The target is a tetratricopeptide repeat protein from Mucilaginibacter.

Target sequence: MKTLILVLLIIYSAWQTETFEQSYQEGFAFLQARNFQSAIAKFKYSYKINRNYKTAYYIALCYSRMHSVDSCKKYAQIVMNDSQTPANYKLESRNMYNSTQSNISVSGRMESETDK

Starting nanobody, numbered sequentially along the chain: EVQLVESGGGLVQPGGSLRLSCTASGMTSKNRNWGWYRQAPGNQRELAATIVSDKKIIYADSVKGRFTISRDKNTVYLQMNSLKPEDTAVYYCHLLVFGPLLDPEQYWGQGTQVTVSS

In silico complex, binder last:
Amino acid sequence: MKTLILVLLIIYSAWQTETFEQSYQEGFAFLQARNFQSAIAKFKYSYKINRNYKTAYYIALCYSRMHSVDSCKKYAQIVMNDSQTPANYKLESRNMYNSTQSNISVSGRMESETDK
Amino acid sequence: EVQLVESGGGLVQPGGSLRLSCTASGMTSKNRNWGWYRQAPGNQRELAATIVSDKKIIYADSVKGRFTISRDKNTVYLQMNSLKPEDTAVYYCHLLVFGPLLDPEQYWGQGTQVTVSS
Repeated sequence: MKTLILVLLIIYSAWQTETFEQSYQEGFAFLQARNFQSAIAKFKYSYKINRNYKTAYYIALCYSRMHSVDSCKKYAQIVMNDSQTPANYKLESRNMYNSTQSNISVSGRMESETDK
Repeated sequence: EVQLVESGGGLVQPGGSLRLSCTASGMTSKNRNWGWYRQAPGNQRELAATIVSDKKIIYADSVKGRFTISRDKNTVYLQMNSLKPEDTAVYYCHLLVFGPLLDPEQYWGQGTQVTVSS
């Protein structure tokens, strides 16, 4: 009984890992093709299997490329708030978050519609 | 160090065929996407064909039925049939390798010119 349950858990875990990796890699194929909607669909599927900061980062990146402000900020904030996120990913996510808030850039920097 | 060596480009008349090849050396991971991208003058680089995780194949709509991507060990091929002037571009071999932490590392060939003209 316990040995069978352990074997089934190992098989299930291996299947989840392979499914995550396949969808994650498909997300990059669409991202490189600049098909951001399809990339997001694949990355979100991966994210449901394994909620990790890297997948959330690439979701935010795709939304940033689509100029989808609210969705980009949502995922960028997830990346910034994750304790496992390395400094370089946090910096890039902060830049995406601030860029979608800061729409105006002149010789002197201006504060934009970021008061929300 | 991963290195990509491309060959097979050239000048061809409309309706003709070409076969591109790209050999990778120095590869250390089996988690990878093989691909061919192309860039026409004045355009952004776009996907032509890719093999994801060594199994799923994705084609751009513009080349479906005319182009075939395949792989034999560390060499990826693009068979281009029924070529049109619109296929004129620099074709780049692309390899996306995923390390143990699934960090993507991408490698590009130098590009090979394909010109379809009368």

All structures here are computer models, and every binding effect is predicted from them rather than measured.

## Design 1: Across CDR1 and CDR3

Problem: Binder Arg32 grazes target Gln25, and Asn33 hydrogen-bonds to that residue's backbone. In CDR3, Pro104 rests on target Phe28 and Gln106 hydrogen-bonds to target Gln32. What do R32Y, N33A, P104F and Q106D do to this starting baseline?

Solution: Predicted binding is far weaker, and no reliable placement emerges. Disrupted hydrogen bonds could be responsible, but no swap can be singled out.

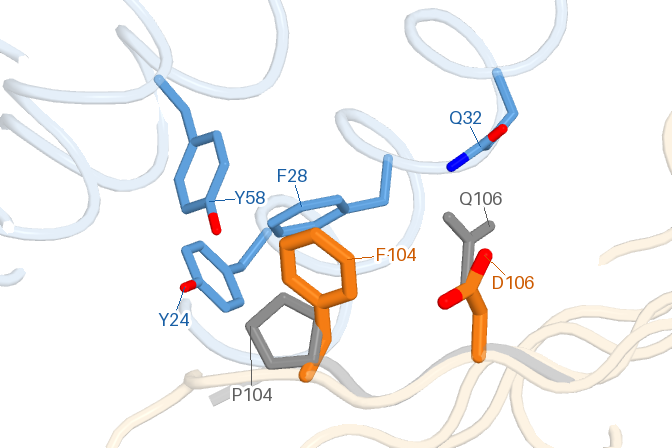
P104F and Q106D are laid onto the earlier pose near target Phe28 and Gln32, with old side chains gray, new ones orange and target residues blue. Throughout, dashed lines are the polar contacts of just the one model drawn; a bond that most other predictions lack is treated as absent in the text.

## Design 2: Three loops

Problem: The binder's Arg32 brushes target Gln25, to which Ser53 hydrogen-bonds. Target Lys54 makes a hydrogen bond with the backbone of Leu101 and a salt bridge with Asp103. How do R32S, S53T, L101F and D103G fare?

Solution: The design underperforms badly in silico, with no dependable pose. Glycine cannot form the salt bridge, which is one possible cause.

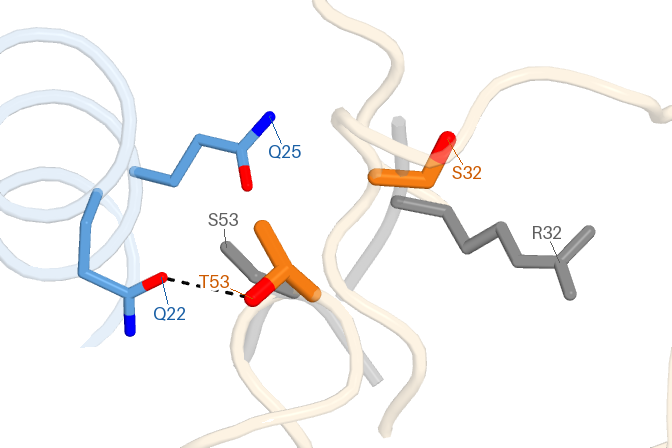
S53T and R32S appear with target Gln22 and Gln25.

## Design 3: Position 58

Problem: In CDR2, binder Ile58 lies against target Phe30. What happens when I58V trims away one carbon?

Solution: The swap is predicted to be deleterious. Val58 touches target Ala29 and Phe30, and binder Tyr37 gains a hydrogen bond to target Gln32. However, binder Gln44 and His94 lose their packing against target Arg34 and Gln32, respectively, which may outweigh the gains.

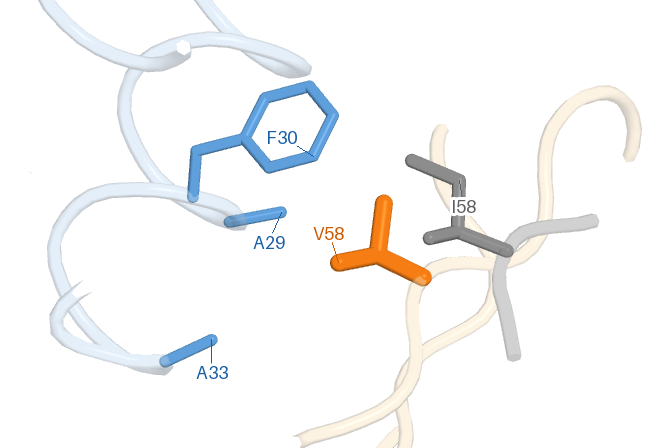
I58V is shown beside target Ala29, Phe30 and Ala33.

## Design 4: Aromatics and an arginine

Problem: Binder Phe98 covers target Tyr24, Gln25 and Phe28. Pro104 also meets Phe28, and Gln106 hydrogen-bonds to target Gln32. What follows from F98Y, P104F and Q106R?

Solution: The design is predicted to stabilize the complex and becomes the baseline. The pose shifts: Tyr98 keeps Tyr24 and Gln25, Phe104 lies against Phe28, and Arg106 skims Phe28 and Gln32. Framework residues Tyr37 and Leu47 now engage Gln32, while binder Lys56 loses its salt bridge to target Glu26, and Asn33 and Gln44 also lose contacts. Ring-to-ring packing at Phe28 may help, though the credit belongs to the set.

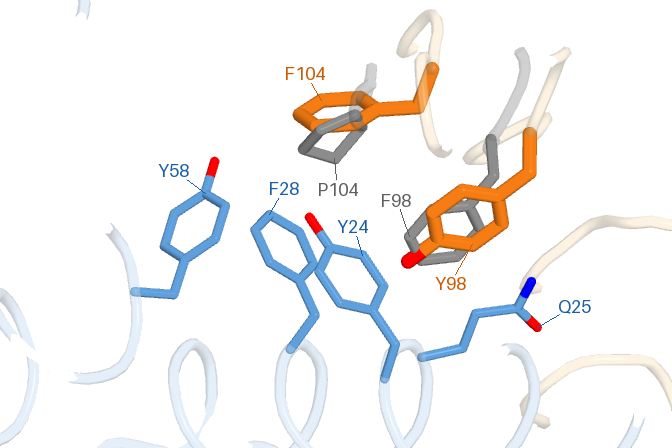
F98Y and P104F are drawn with target Tyr24, Gln25 and Phe28.

## Design 5: Position 56

Problem: Binder Lys56 in CDR2 leans against target Glu26. How does the shorter, neutral side chain of K56N compare?

Solution: Predicted binding is much weaker. Asn56 keeps the contact and adds a hydrogen bond to Glu26, but its neighbors lose out: Ser53 lets go of target Gln25, Lys55 of Glu18, and Ile58 of Glu26. Lysine's length or charge may help seat the whole loop on this acidic helix.

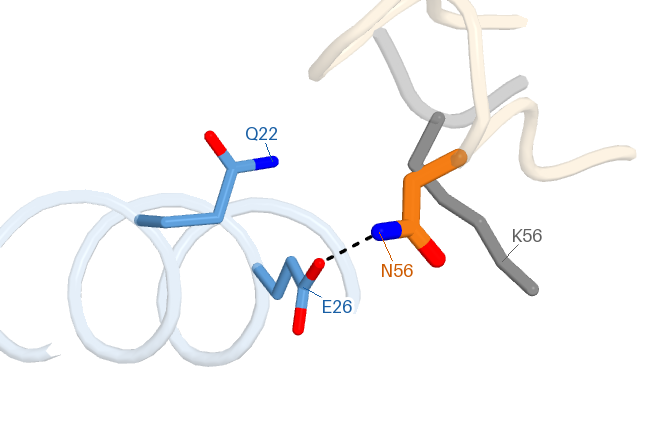
K56N appears near target Gln22 and Glu26, with the old binder laid onto the new pose.

## Design 6: Along CDR3

Problem: Binder Leu96 contacts target Phe28, Tyr98 contacts Tyr24 and Gln25, and Leu102 contacts Phe20 and Tyr24. Asp103 pairs with target Lys54. What is the effect of L96W, Y98N, L102M and D103W?

Solution: This design underperforms the baseline in silico. Met102 adds target Asn52 and binder Asn33 gains a hydrogen bond to Gln25, but Asn98 keeps only Gln25 and both tryptophans merely graze the target. Giving up a salt bridge for bulk that hardly packs is a plausible cost.

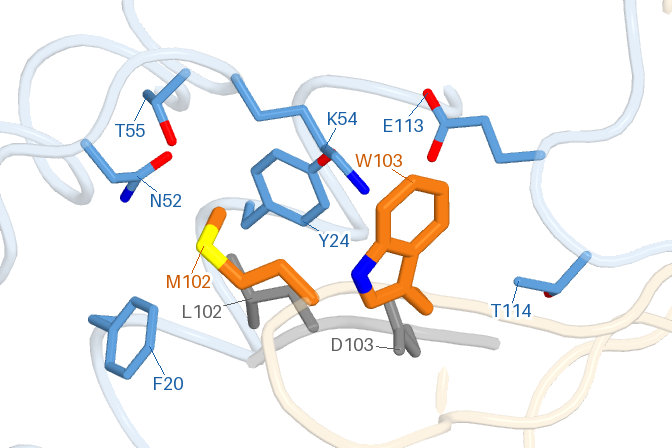
L102M and D103W are shown with target Phe20, Tyr24, Asn52 and Lys54.

## Design 7: Side-chain sizes

Problem: In CDR2, binder Thr50 just reaches target Ala29 and Ser53 hydrogen-bonds to Gln25. In CDR3, Leu101 bonds through its backbone to target Lys54 and Phe104 meets Phe28. How does the complex respond to T50Y, S53G, L101V and F104W?

Solution: The swaps are predicted to destabilize it severely, and the model cannot place the binder with confidence. Crowding by larger rings or loss of the serine hydroxyl might contribute.

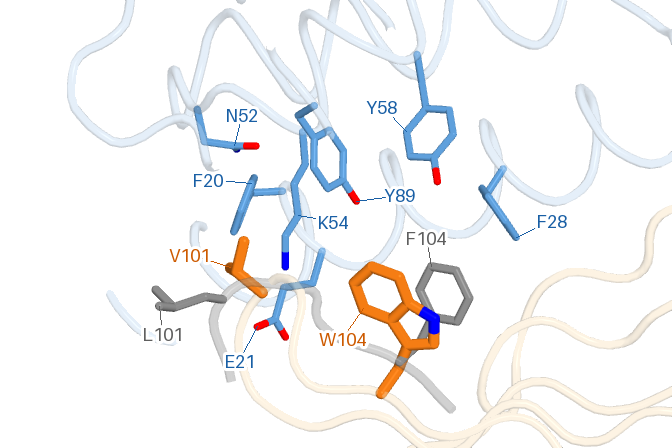
F104W and L101V are laid onto the earlier pose near target Phe28 and Lys54.

## Design 8: An isomer at 58

Problem: Binder Ile58 now touches target Glu26 and Phe30. Does it matter if I58L moves the branch in its side chain?

Solution: The swap is predicted to be strongly deleterious. Leu58 retains only Phe30, and binder Lys56 sits close to the like charge of target Lys42. At target Gln32, Arg106 gains a hydrogen bond but Leu47 loses contact. Branching next to the backbone may suit this site better.

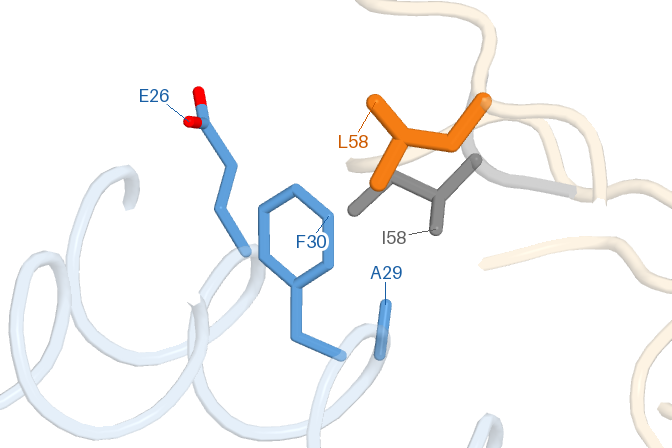
I58L is drawn with target Glu26, Ala29 and Phe30.

## Design 9: Valine at 58

Problem: Binder Ile58 still lies against target Glu26 and Phe30. What does I58V do on the baseline from Design 4?

Solution: It outperforms that baseline in silico and is carried forward. Val58 meets Ala29 and Phe30, while binder Phe104 gains contact with target Glu111 and Arg106 with Asp115. Valine touches the same residues as in Design 3, so the opposite outcome probably reflects the altered CDR3 and pose.

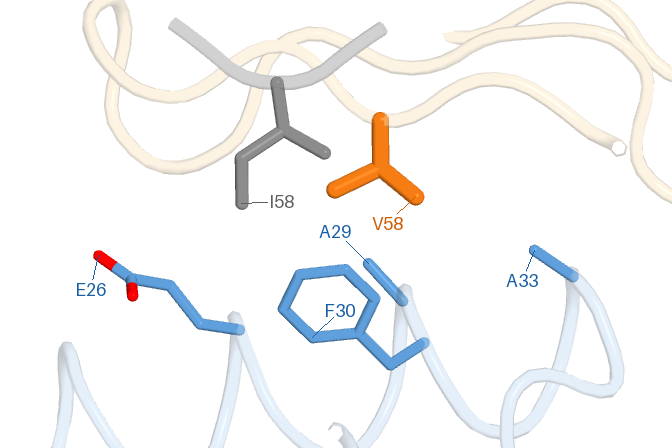
I58V sits among target Glu26, Ala29, Phe30 and Ala33.

## Design 10: CDR3 polarity

Problem: Binder Leu96 brushes target Gln25, and Leu102 nestles among Phe20, Glu21, Tyr24 and Lys54. Arg106 touches target Phe28 and Asp115, while Tyr107 has no stable partner. What comes of L96Q, L102R, R106K and Y107G?

Solution: Predicted binding is far weaker. The pose moves, leaving Gln96 and Arg102 with only glancing contacts, and Lys106 and Gly107 with nothing lasting. An arginine may be unwelcome between aromatic rings and a lysine, though it is not tested alone.

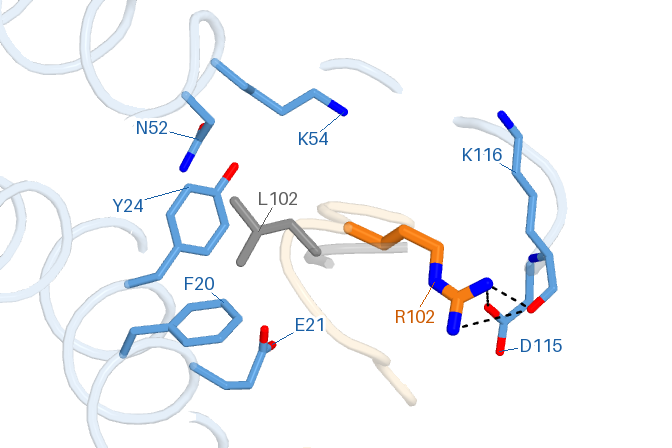
L102R is shown with target Phe20, Glu21, Tyr24 and Lys54.

## Design 11: Backbone freedom

Problem: Binder Val52 lies across target Gln25 and Glu26, and Ser53 grazes Gln22. Tyr98 contacts target Gln25, and Phe104 contacts Glu111. How do V52G, S53P, Y98F and F104G perform?

Solution: They underperform by a wide margin in silico, yielding no trustworthy pose. The glycines remove packing surface and proline restricts the backbone, so both loops could be disturbed.

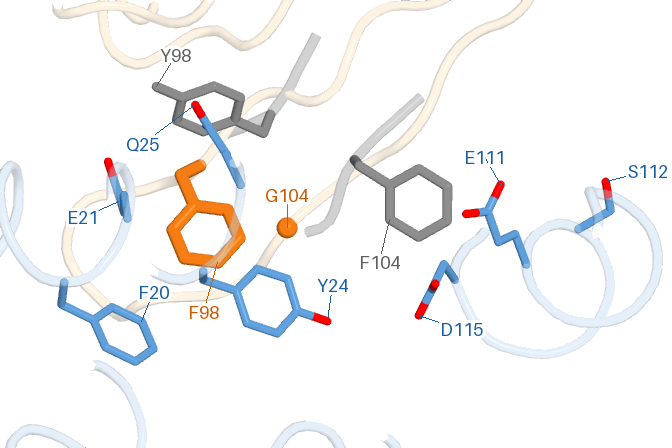
Y98F and F104G appear with target Tyr24, Gln25 and Glu111.

## Design 12: Leucine at 106

Problem: Binder Arg106 rests against target Phe28 and Asp115. What happens with the purely hydrophobic side chain of R106L?

Solution: The swap is predicted to destabilize the complex greatly, and no convincing pose is found. Leucine could suit Phe28, but it lacks a polar tip, which may matter beside Asp115.

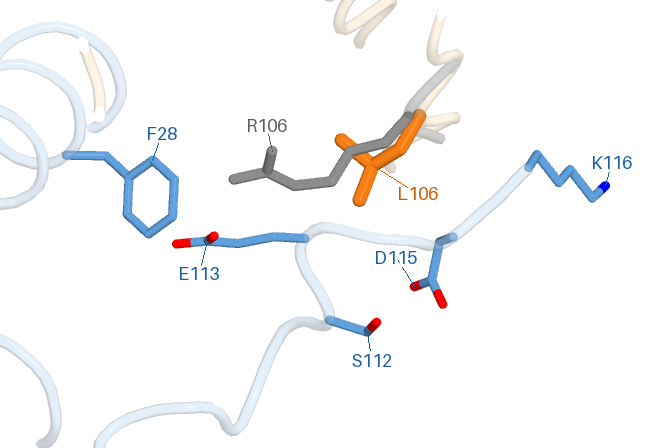
R106L is laid onto the earlier pose near target Phe28 and Asp115.

## Design 13: Aspartate at 106

Problem: With binder Arg106 again touching target Phe28 and Asp115, what does the charge reversal R106D do?

Solution: This is predicted to be highly deleterious, and the binder's position becomes uncertain. Repulsion from Asp115 is plausible, but since neutral leucine also fares poorly, reach and hydrogen-bond donors may matter too.

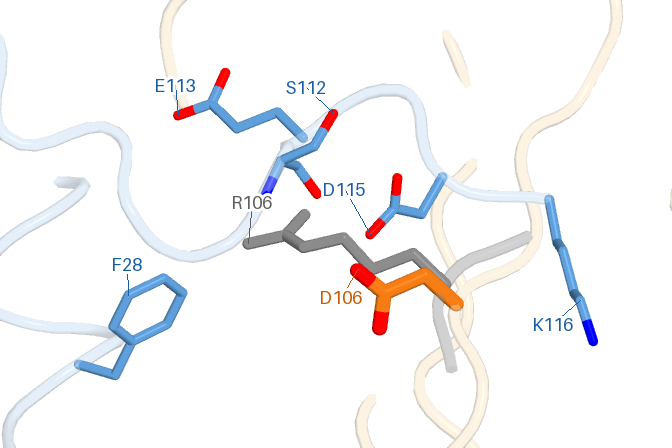
R106D is laid onto the earlier pose beside target Phe28, Asp115 and Lys116.

## Design 14: An isomer at 102

Problem: Binder Leu102 contacts target Phe20, Glu21, Tyr24 and Lys54. How does L102I, equal in size but different in shape, compare?

Solution: Predicted binding is weaker. Ile102 loses Glu21 and keeps the rest. Its bulk sits nearer the backbone, so it probably fills this patch less fully.

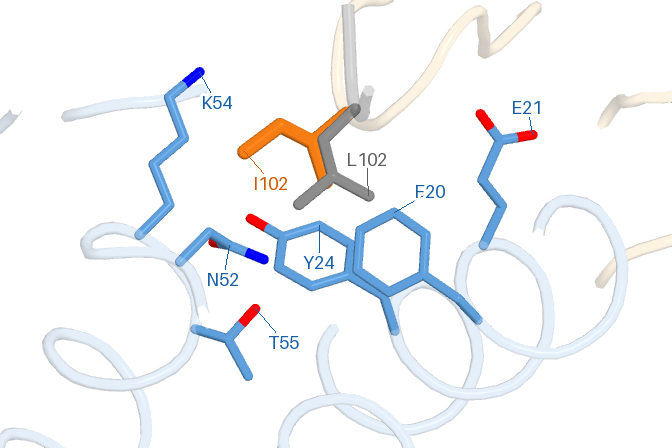
L102I is drawn among target Phe20, Glu21, Tyr24 and Lys54.

## Design 15: Around the CDR3 tip

Problem: Binder Val97 has no regular target contact, and the backbone of Leu101 hydrogen-bonds to target Glu21. Leu102 occupies the Phe20 and Tyr24 patch, and Glu105 forms a salt bridge with target Lys116. What results from V97I, L101G, L102F and E105D?

Solution: The set is predicted to be beneficial and becomes the baseline. Phe102 contacts target Phe20, Glu21, Tyr24 and Asn52, and the backbone of Gly101 bonds to Lys54. Neither Ile97 nor Asp105 holds a contact, so the salt bridge is gone. A flexible glycine may let the new ring settle against the target's aromatics, though no swap is isolated.

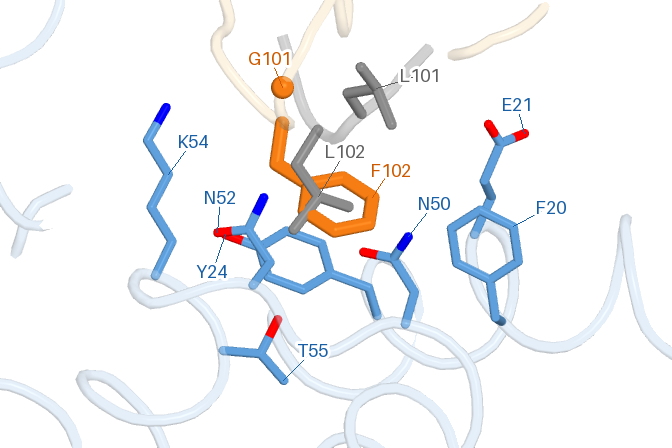
L102F and L101G are shown with target Phe20, Tyr24, Asn52 and Lys54.

## Design 16: Positions 52, 102 and 106

Problem: Binder Val52 lies on target Gln25 and Glu26, with a backbone hydrogen bond to Gln22. Phe102 fills the aromatic patch, and Arg106 only skims target Ser112, Asp115 and Lys116. What do V52T, F102G and R106N bring?

Solution: The design falls far below the baseline in silico, without a credible pose. Emptying the aromatic patch is a likely contributor, although the other swaps may share the blame.

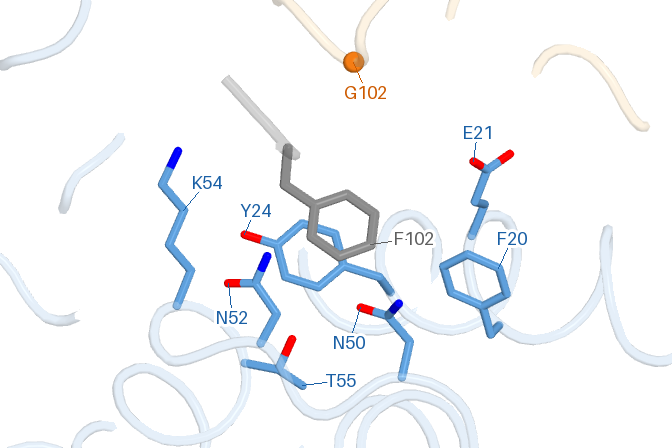
F102G is laid onto the earlier pose near target Phe20, Tyr24 and Asn52.

## Design 17: Arginines in CDR3

Problem: Binder Ser53 hydrogen-bonds to target Gln25, which Tyr98 also contacts. Phe102 sits by target Phe20 and Tyr24, and Tyr107 brushes Lys116. How do S53T, Y98R, F102L and Y107R fare?

Solution: They are predicted to destabilize the complex. Yet Thr53 hydrogen-bonds to target Gln22, Arg98 forms a salt bridge with Glu21, and Leu102 stays in the patch. Binder Asn33 and Phe104 also gain contacts, while Arg107 finds no partner. The contacts do not readily explain the decline.

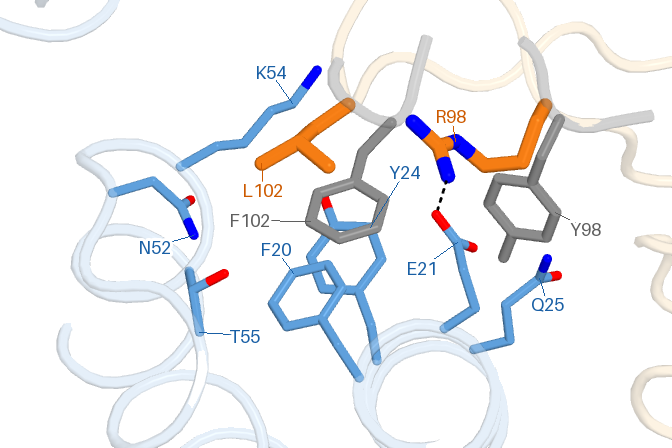
F102L and Y98R appear with target Phe20, Glu21, Tyr24 and Gln25.

## Design 18: Across CDR1 and CDR2

Problem: Binder Asn31 hydrogen-bonds to target Gln25, Lys56 lies along Glu26 and Phe30, and Tyr59 grazes Ala33. What is the result of N31K, K56P and Y59A?

Solution: Predicted binding is much weaker. Lys31 makes a salt bridge with target Glu21 and Ala59 still grazes Ala33, but Pro56 scarcely reaches Glu26. Together with Design 5, this suggests that Lys56 helps hold CDR2 in place.

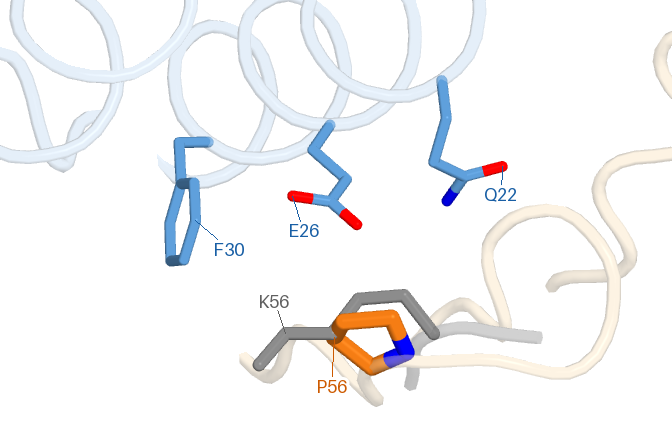
K56P is drawn with target Gln22, Glu26 and Phe30.

## What the target wants

The best overall is Design 15, which accumulates F98Y, P104F, Q106R, I58V, V97I, L101G, L102F and E105D. It far outperforms the starting nanobody in silico, with a confidently modelled interface.

Final sequence: EVQLVESGGGLVQPGGSLRLSCTASGMTSKNRNWGWYRQAPGNQRELAATIVSDKKIVYADSVKGRFTISRDKNTVYLQMNSLKPEDTAVYYCHLLIYGPGFDFDRYWGQGTQVTVSS

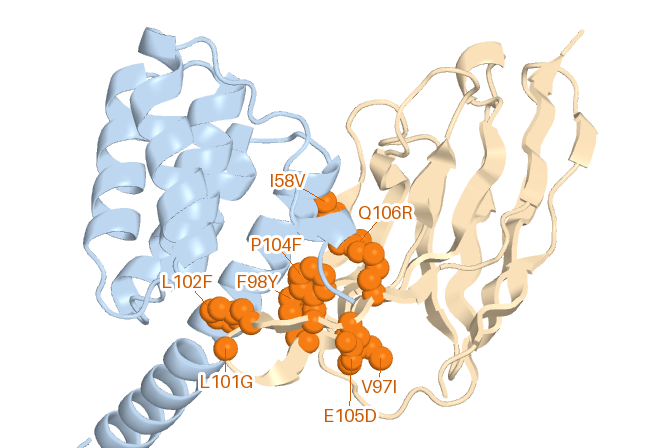
The whole final complex shows the target in pale blue and the binder in pale orange, with side chains that differ from the start as orange spheres.

The predictions favor a CDR3 that covers the target's exposed aromatics: phenylalanine at binder position 102 against Phe20 and Tyr24, and Leu96 and Phe104 against Phe28. Beside them, binder Asp103 and the Gly101 backbone hold target Lys54. Support for most of these choices comes from grouped swaps. Single swaps favor arginine at 106 over leucine or aspartate, although its final contacts are light.

In CDR2, the models favor lysine at 56 along target Glu26 and, given the revised CDR3, a compact valine at 58 against Ala29 and Phe30. Binder Lys55 supplies a positive charge for target Glu18. Target Gln25 takes hydrogen bonds from binder Asn31 and Ser53 and packing from Val52 and Tyr98, while framework Tyr37 and Leu47 cover target Gln32.

The predictions argue against shortening Lys56, placing leucine at 58 or isoleucine at 102, and combinations that strip away the CDR3 rings or the Asp103 charge. They favor a new hydrogen bond or salt bridge only when the surrounding fit survives.